Interviewer: What is the target, and where does the binder sit?

Designer: It is a bacterial DNA-binding transcriptional regulator of the MarR family. Our 65-residue minibinder uses two helices and their connecting loop to cover a mostly helical site, including a hydrophobic patch and an acidic loop. All structures and binding changes here are computed predictions, not laboratory measurements.

Interviewer: The target sequence is: MKIDNSIKLIGRVREKANDFLLNELKQIGIVDIATSHGDILSTLFKYKECTMTELSNSINKDRSTVTALINKLTKFGYVSSKKDPEDNRSTIIYLTEKGKELEPNFQKISEKLYEKEYQGITDEEKDIFNKILKKIYNNF

The starting binder is: MPFTIDDLDLSDPEQRRIYKDVRAAYIAAKASNIDDPGGFAGPYDSKADYDEVVRLAVEAVRAAQ

Predicted complex (target, then binder):
């Protein structure tokens, strides 16, 4: 019987990727935010503005977690909020000008992660890897 | 034939509601799609997602007319 550590290795790879992302953010002067804050910002880069519910769905986090993430991003001046004119119980989150200026840097960091991840890996190996990973995902 | 945001009248409450519903559904579908789970990691094209939401919204508005 072969010993298999693949699930633990996937977890260790994810930790390494998170550490890489945080280090890249630090190099551009962005500290004290987690990768989940980056997920919020990336969602807003894509959709311009989002409700709290849309953000919760996009990053797969509950409403209280998203609220805490938004509070910190607001404190740093990257996002702001406004009431939905058609539903005053709904909060719309949008990027400030300072937040919008982050997008080129976030794109560069995402590209660096991609390049780092697949260093020494061919396109054919990447395609096989992604197919296998999806099959494993769907087994659960 | 690409649609743009100018093909919607967001001053019209019905078109605005349809746009918001399409956006919410698109975001939820993307979040559950393991081919494109979103997030900070990996390359992304923010314009592509925005344009697709607009296209779907225009189609939904025209279907409701």

What do R16N in its first helix and F40S and Y44V in its loop do?

Designer: They are expected to hurt badly. Originally, R16 forms a salt bridge with target E86, F40 nestles among target L21, L25, G38, F106 and I109, and Y44 meets target K46 and Q107. The variant cannot be placed reliably, perhaps because a charge and two rings disappear together.

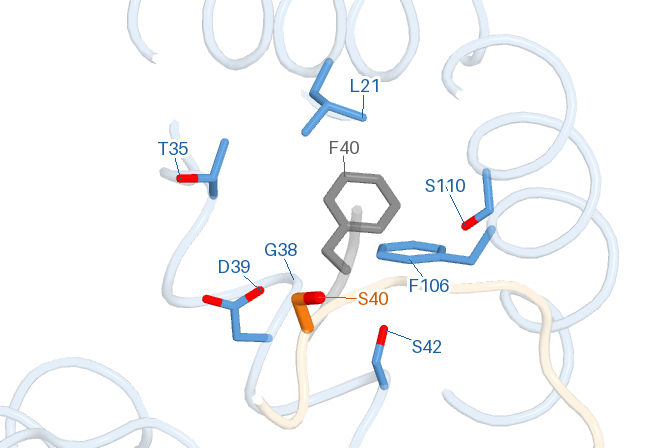
F40S near target L21 and F106, with the old side chain gray, the new orange and target residues blue. The close-ups each come from a single predicted structure, whose polar contacts are dashed; the text counts only contacts that most of the models share.

Interviewer: What about A24R in the first helix, with I34G and P43T in the loop?

Designer: This round is predicted to be harmless but no improvement, so the start remains the current lead. Packing against target K134, Y137 and Y114 fades, while new backbone hydrogen bonds to K134 and Y137 may compensate. R24 keeps alanine's contacts with target E54.

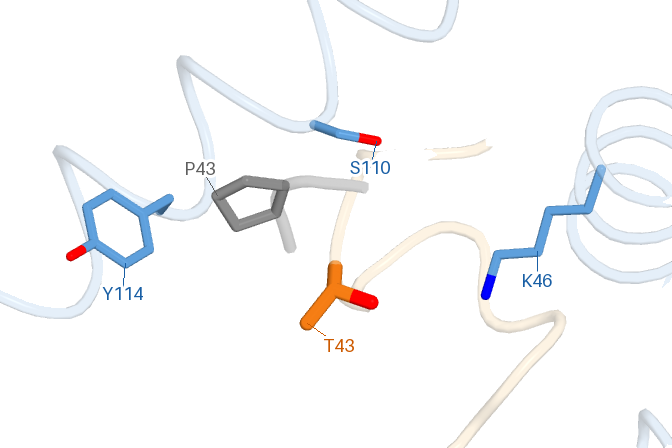
P43T beside target K46, S110 and Y114.

Interviewer: And R16K, R23Q and F40Y?

Designer: They are predicted to be very harmful, leaving no dependable placement. The first-helix arginines paired with target E86 and E54, and glutamine cannot keep the latter salt bridge. Tyrosine also adds a hydroxyl in hydrophobic surroundings, but no substitution can be singled out.

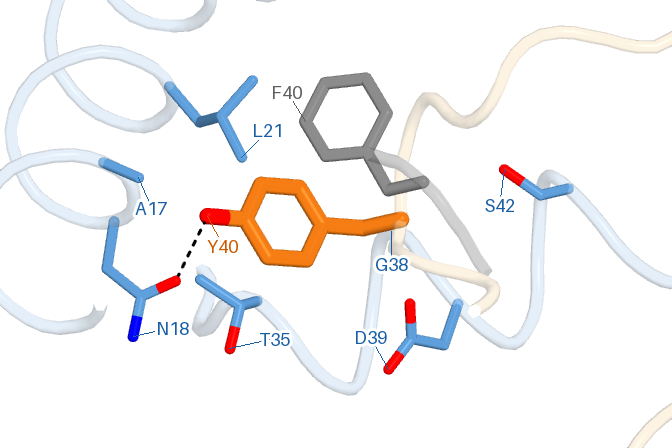
F40Y near target L21, G38 and D39.

Interviewer: How do P13L, K30R and A31M, all in the first helix, fare?

Designer: They are expected to hurt. Positions 13 and 30 still only graze the target, while M31 gains packing against target N57, S58 and N60. The contacts don't explain the decline.

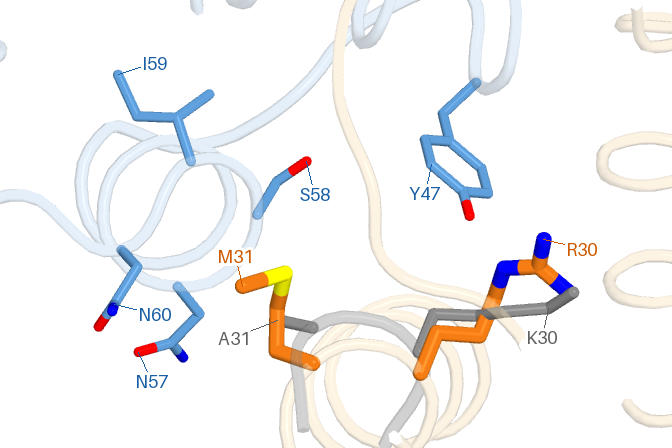
A31M and K30R beside target Y47, N57, S58 and N60.

Interviewer: What happens with R16M, D35V and F40L?

Designer: The combination is predicted to be harmful. Leucine retains much of the ring's hydrophobic contact, but the salt bridges from R16 to target E86 and from loop residue D35 to target K134 vanish. Losing those charge pairs may contribute.

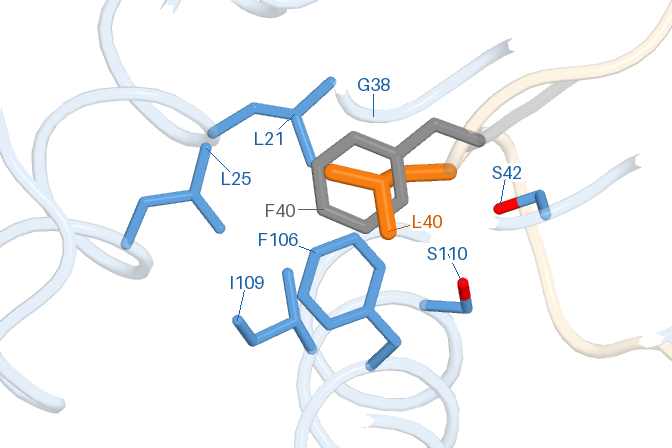
F40L among target L21, L25, F106 and I109.

Interviewer: And R23K, I27L and K30A, along the first helix?

Designer: These are expected to hurt greatly. K23 keeps the salt bridge to target E54, but neither it nor binder A24 still packs there, and L27 loses target S58. That suggests shape matters here alongside charge and hydrophobicity.

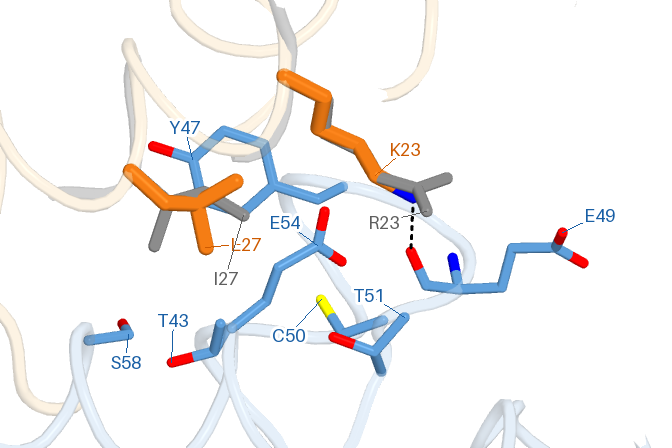
R23K and I27L near target Y47, E49, E54 and S58.

Interviewer: What of K20L, I27N and A31L in that helix?

Designer: They are predicted to be severely harmful, and the binder's position becomes uncertain. K20 had paired with target D84 and E86, while I27 rested against target Y47, E54 and S58. Removing that charge and making a packing residue polar could both be costly.

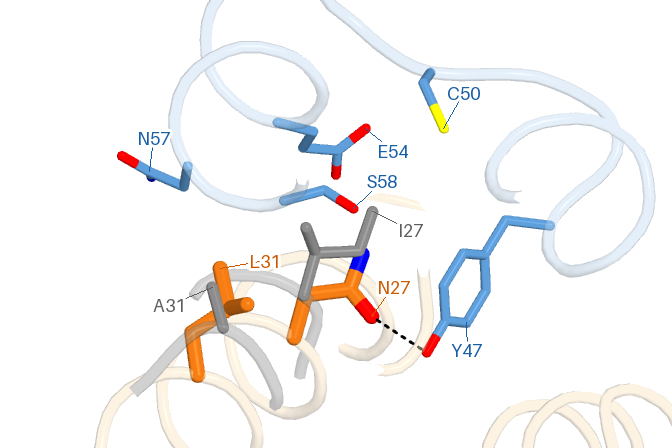
I27N and A31L near target Y47, E54 and S58.

Interviewer: Suppose F40I comes with S46E and Y50E in the second helix?

Designer: That is expected to hurt sharply, with no trustworthy complex emerging. S46 had hydrogen-bonded to target E103, which glutamate might repel. The rings facing the hydrophobic patch and target K48 also go.

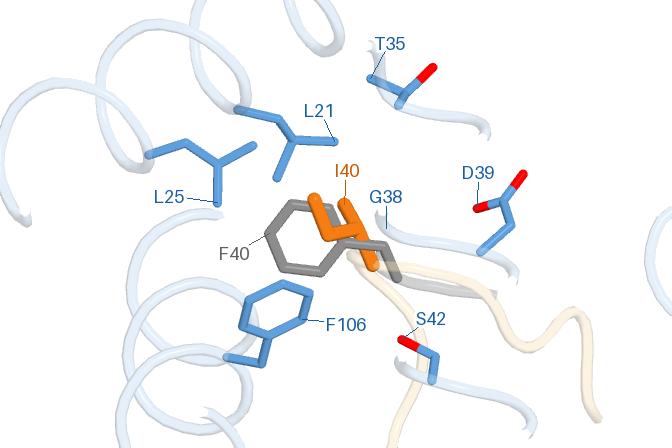
F40I near target L21, L25 and F106.

Interviewer: How about P13G, I27F and S46V?

Designer: This set is predicted to be highly harmful. Without a reliable placement, I can only infer that phenylalanine may crowd I27's space beside target Y47. Valine also lacks serine's hydroxyl for bonding to target E103.

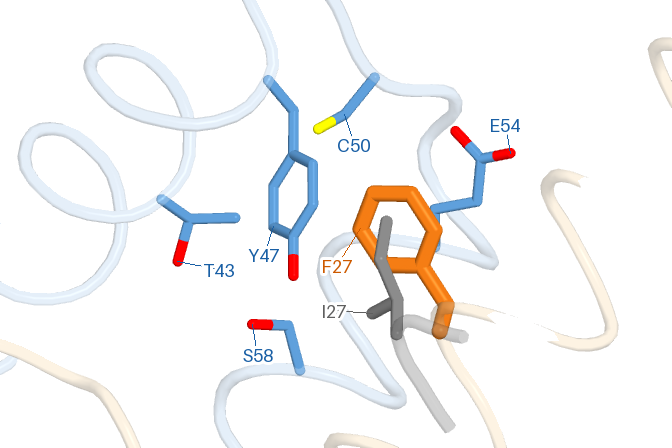
I27F beside target Y47, E54 and S58.

Interviewer: And R23Y, A41L and Y50L, spanning both helices and the loop?

Designer: They are expected to hurt considerably, leaving the binding arrangement unresolved. Tyrosine cannot reproduce R23's salt bridge to target E54. Added bulk near target L21 or the lost ring beside target K48 may matter too.

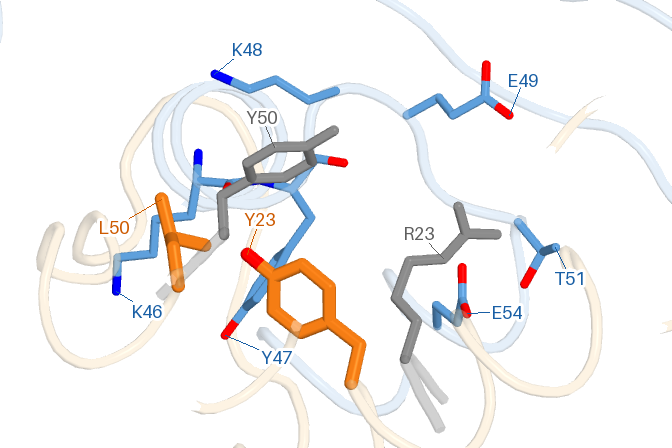
R23Y and Y50L, overlaid on the earlier design's pose, near target K48, E49 and E54.

Interviewer: What do F40Q, G42N and S46Y give?

Designer: Together they are predicted to be harmless, and the current lead stays. Q40 has no lasting contact, and N42 only brushes the target. Y46 lies against target S42, F45, K46 and E103, possibly offsetting the loss of F40.

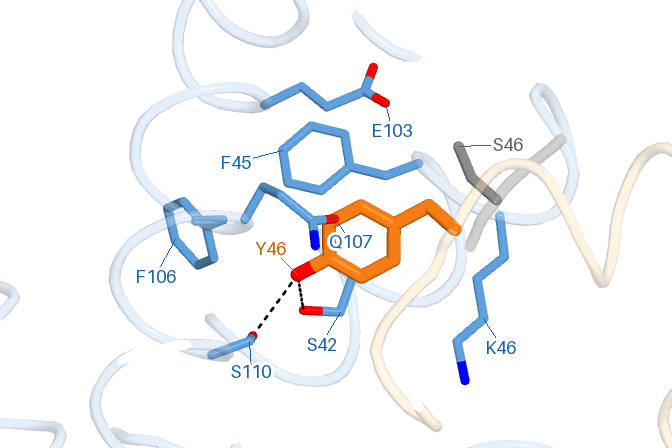
S46Y among target S42, F45, K46 and E103.

Interviewer: What about E14R in the first helix, with I34P and A41D in the loop?

Designer: This round is expected to help, and it becomes the current lead. A41 hardly reached target L21 and L113, whereas D41 forms a salt bridge with the target's R14, a plausible but unisolated source of the gain. The binder's own position 14 makes no stable contact either way, and P34 keeps target Y137 but loses K134.

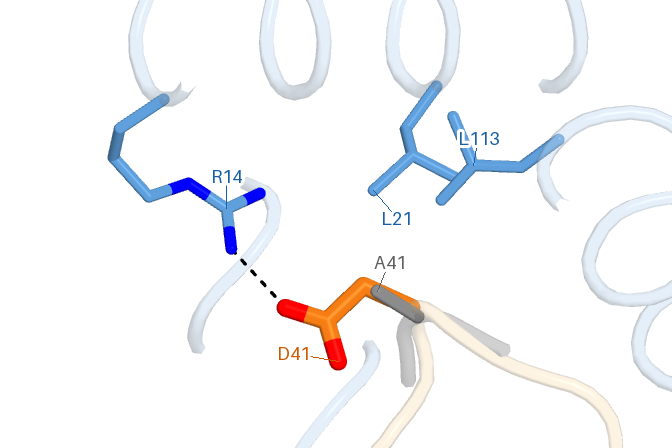
A41D near target R14, L21 and L113.

Interviewer: From there, what do P13M, R16Y and P34I do?

Designer: They are predicted to be helpful, and all carry forward into the current lead. Y16 trades the salt bridge with target E86 for a hydrogen bond to target D84 and packing against P85 and E86. Binder M13 and R17 also settle against E86, while restored I34 regains target K134. Broader coverage of the acidic loop may contribute.

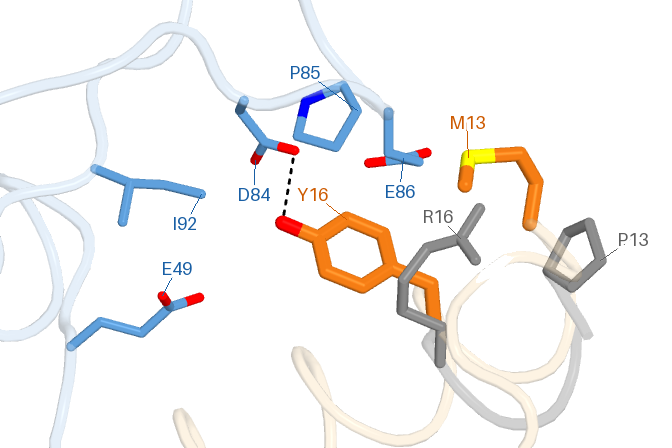
R16Y and P13M beside target D84, P85 and E86.

Interviewer: And I34P and D35E, with D51N in the second helix?

Designer: They are expected to hurt heavily, with no credible placement. I34 and D35 both engaged target K134, while D51 had no steady partner. Proline was tolerated earlier, so the combination may be responsible, though the contacts don't show how.

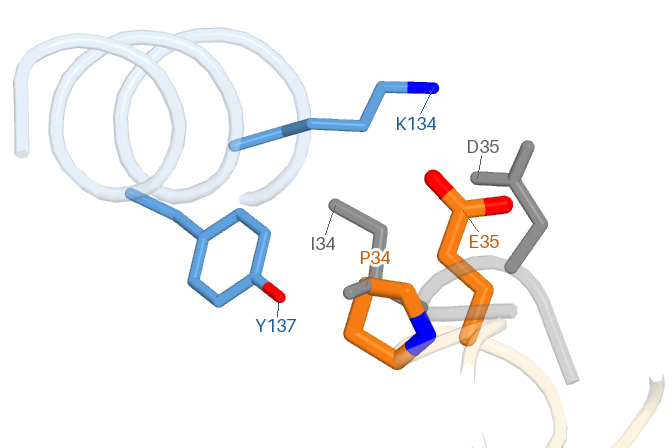
I34P and D35E, overlaid on the earlier design's pose, beside target K134 and Y137.

Interviewer: How do Y16R, I34W and F40H compare?

Designer: They are predicted to be strongly harmful. R16 pairs with target D84 and E86, and W34 adds target L133. However, H40 disengages from the hydrophobic patch and D41 loses target R14, which may outweigh those additions.

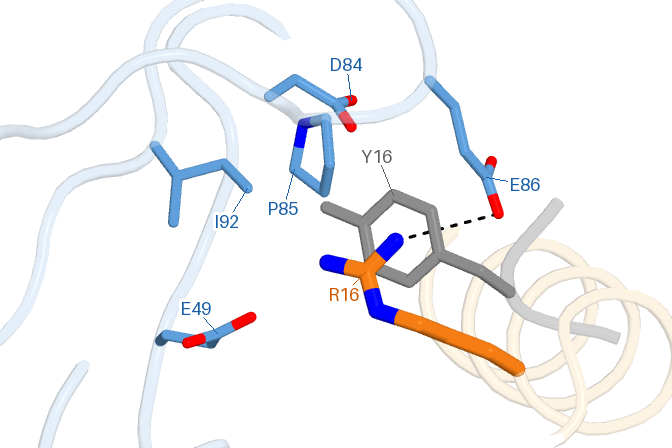
Y16R near target D84, P85 and E86.

Interviewer: What follows from Y26L, D35E and Y50Q?

Designer: These are expected to hurt. E35 preserves the salt bridge to target K134, but both helices lose a tyrosine that lay against target Y47. L26 has no stable contact, and Q50 instead hydrogen-bonds to target F45's backbone. Lost aromatic packing is a likely cause.

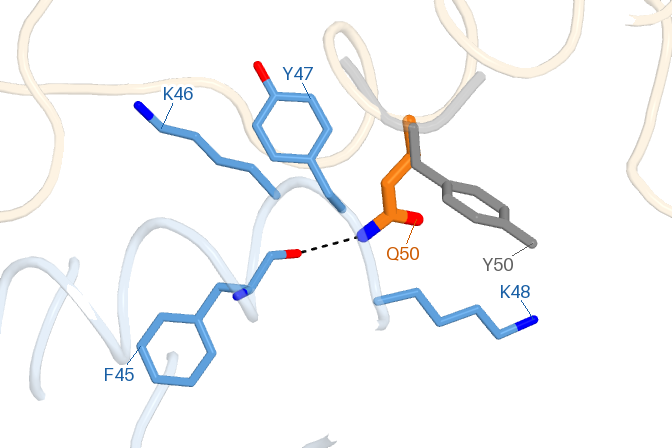
Y50Q beside target F45, Y47 and K48.

Interviewer: And F40M, D41I and Y44G, all in the loop?

Designer: The round is predicted to be harmful. I41 takes over some of F40's hydrophobic contacts but gives up the salt bridge, while M40 lies against target R14 and L21. Glycine loses the packing against target K46 and Q107. Partly covering the patch apparently cannot repay those losses.

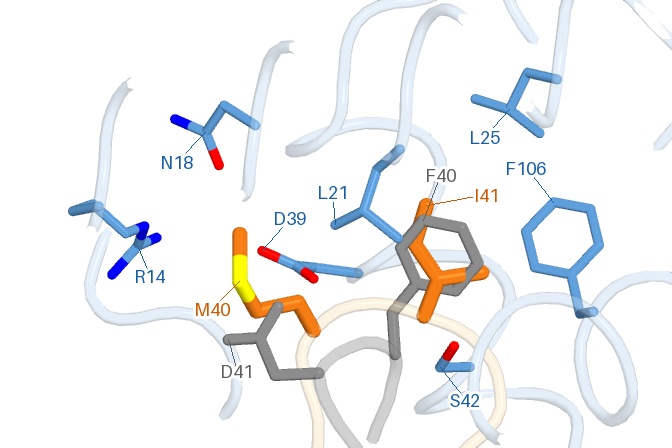
F40M and D41I near target R14, L21 and F106.

Interviewer: Which design is best overall?

Designer: The one from round thirteen, carrying P13M, E14R, R16Y and A41D. Its modelled interface is confident, and its predicted binding is far better than the start's. Its sequence is: MPFTIDDLDLSDMRQYRIYKDVRAAYIAAKASNIDDPGGFDGPYDSKADYDEVVRLAVEAVRAAQ

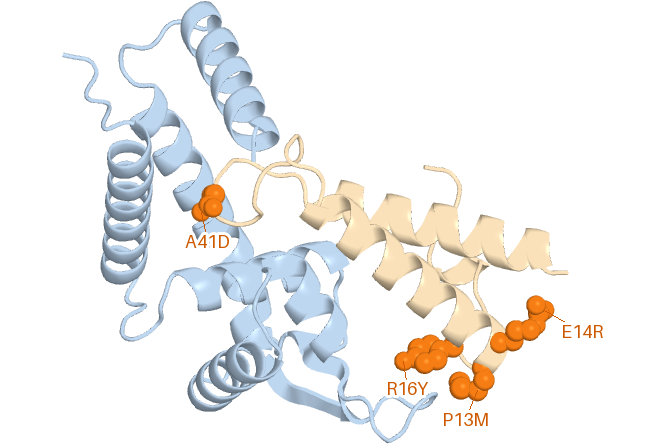
The final complex, with the target pale blue, the binder pale orange and side chains that differ from the start as orange spheres.

Interviewer: So what does this target want from a binder?

Designer: Substitutions came in groups, so individual preferences are inferences. In the first helix, the predictions favor M13 and Y16 packing against the acidic loop, with positive R17 and K20 alongside. They favor arginine at 23 and isoleucine at 27 by target E54, and tyrosines at 26 and 50 around target Y47.

In the binder's loop, they favor hydrophobic I34, acidic residues at 35 and 41 facing target K134 and R14, and aromatic F40 and Y44. Position 46 suits serine or possibly tyrosine, which accompanied the only tolerated replacement of F40. They argue against reshaping positions 23 and 27, or removing salt bridges and aromatic packing without compensating contacts.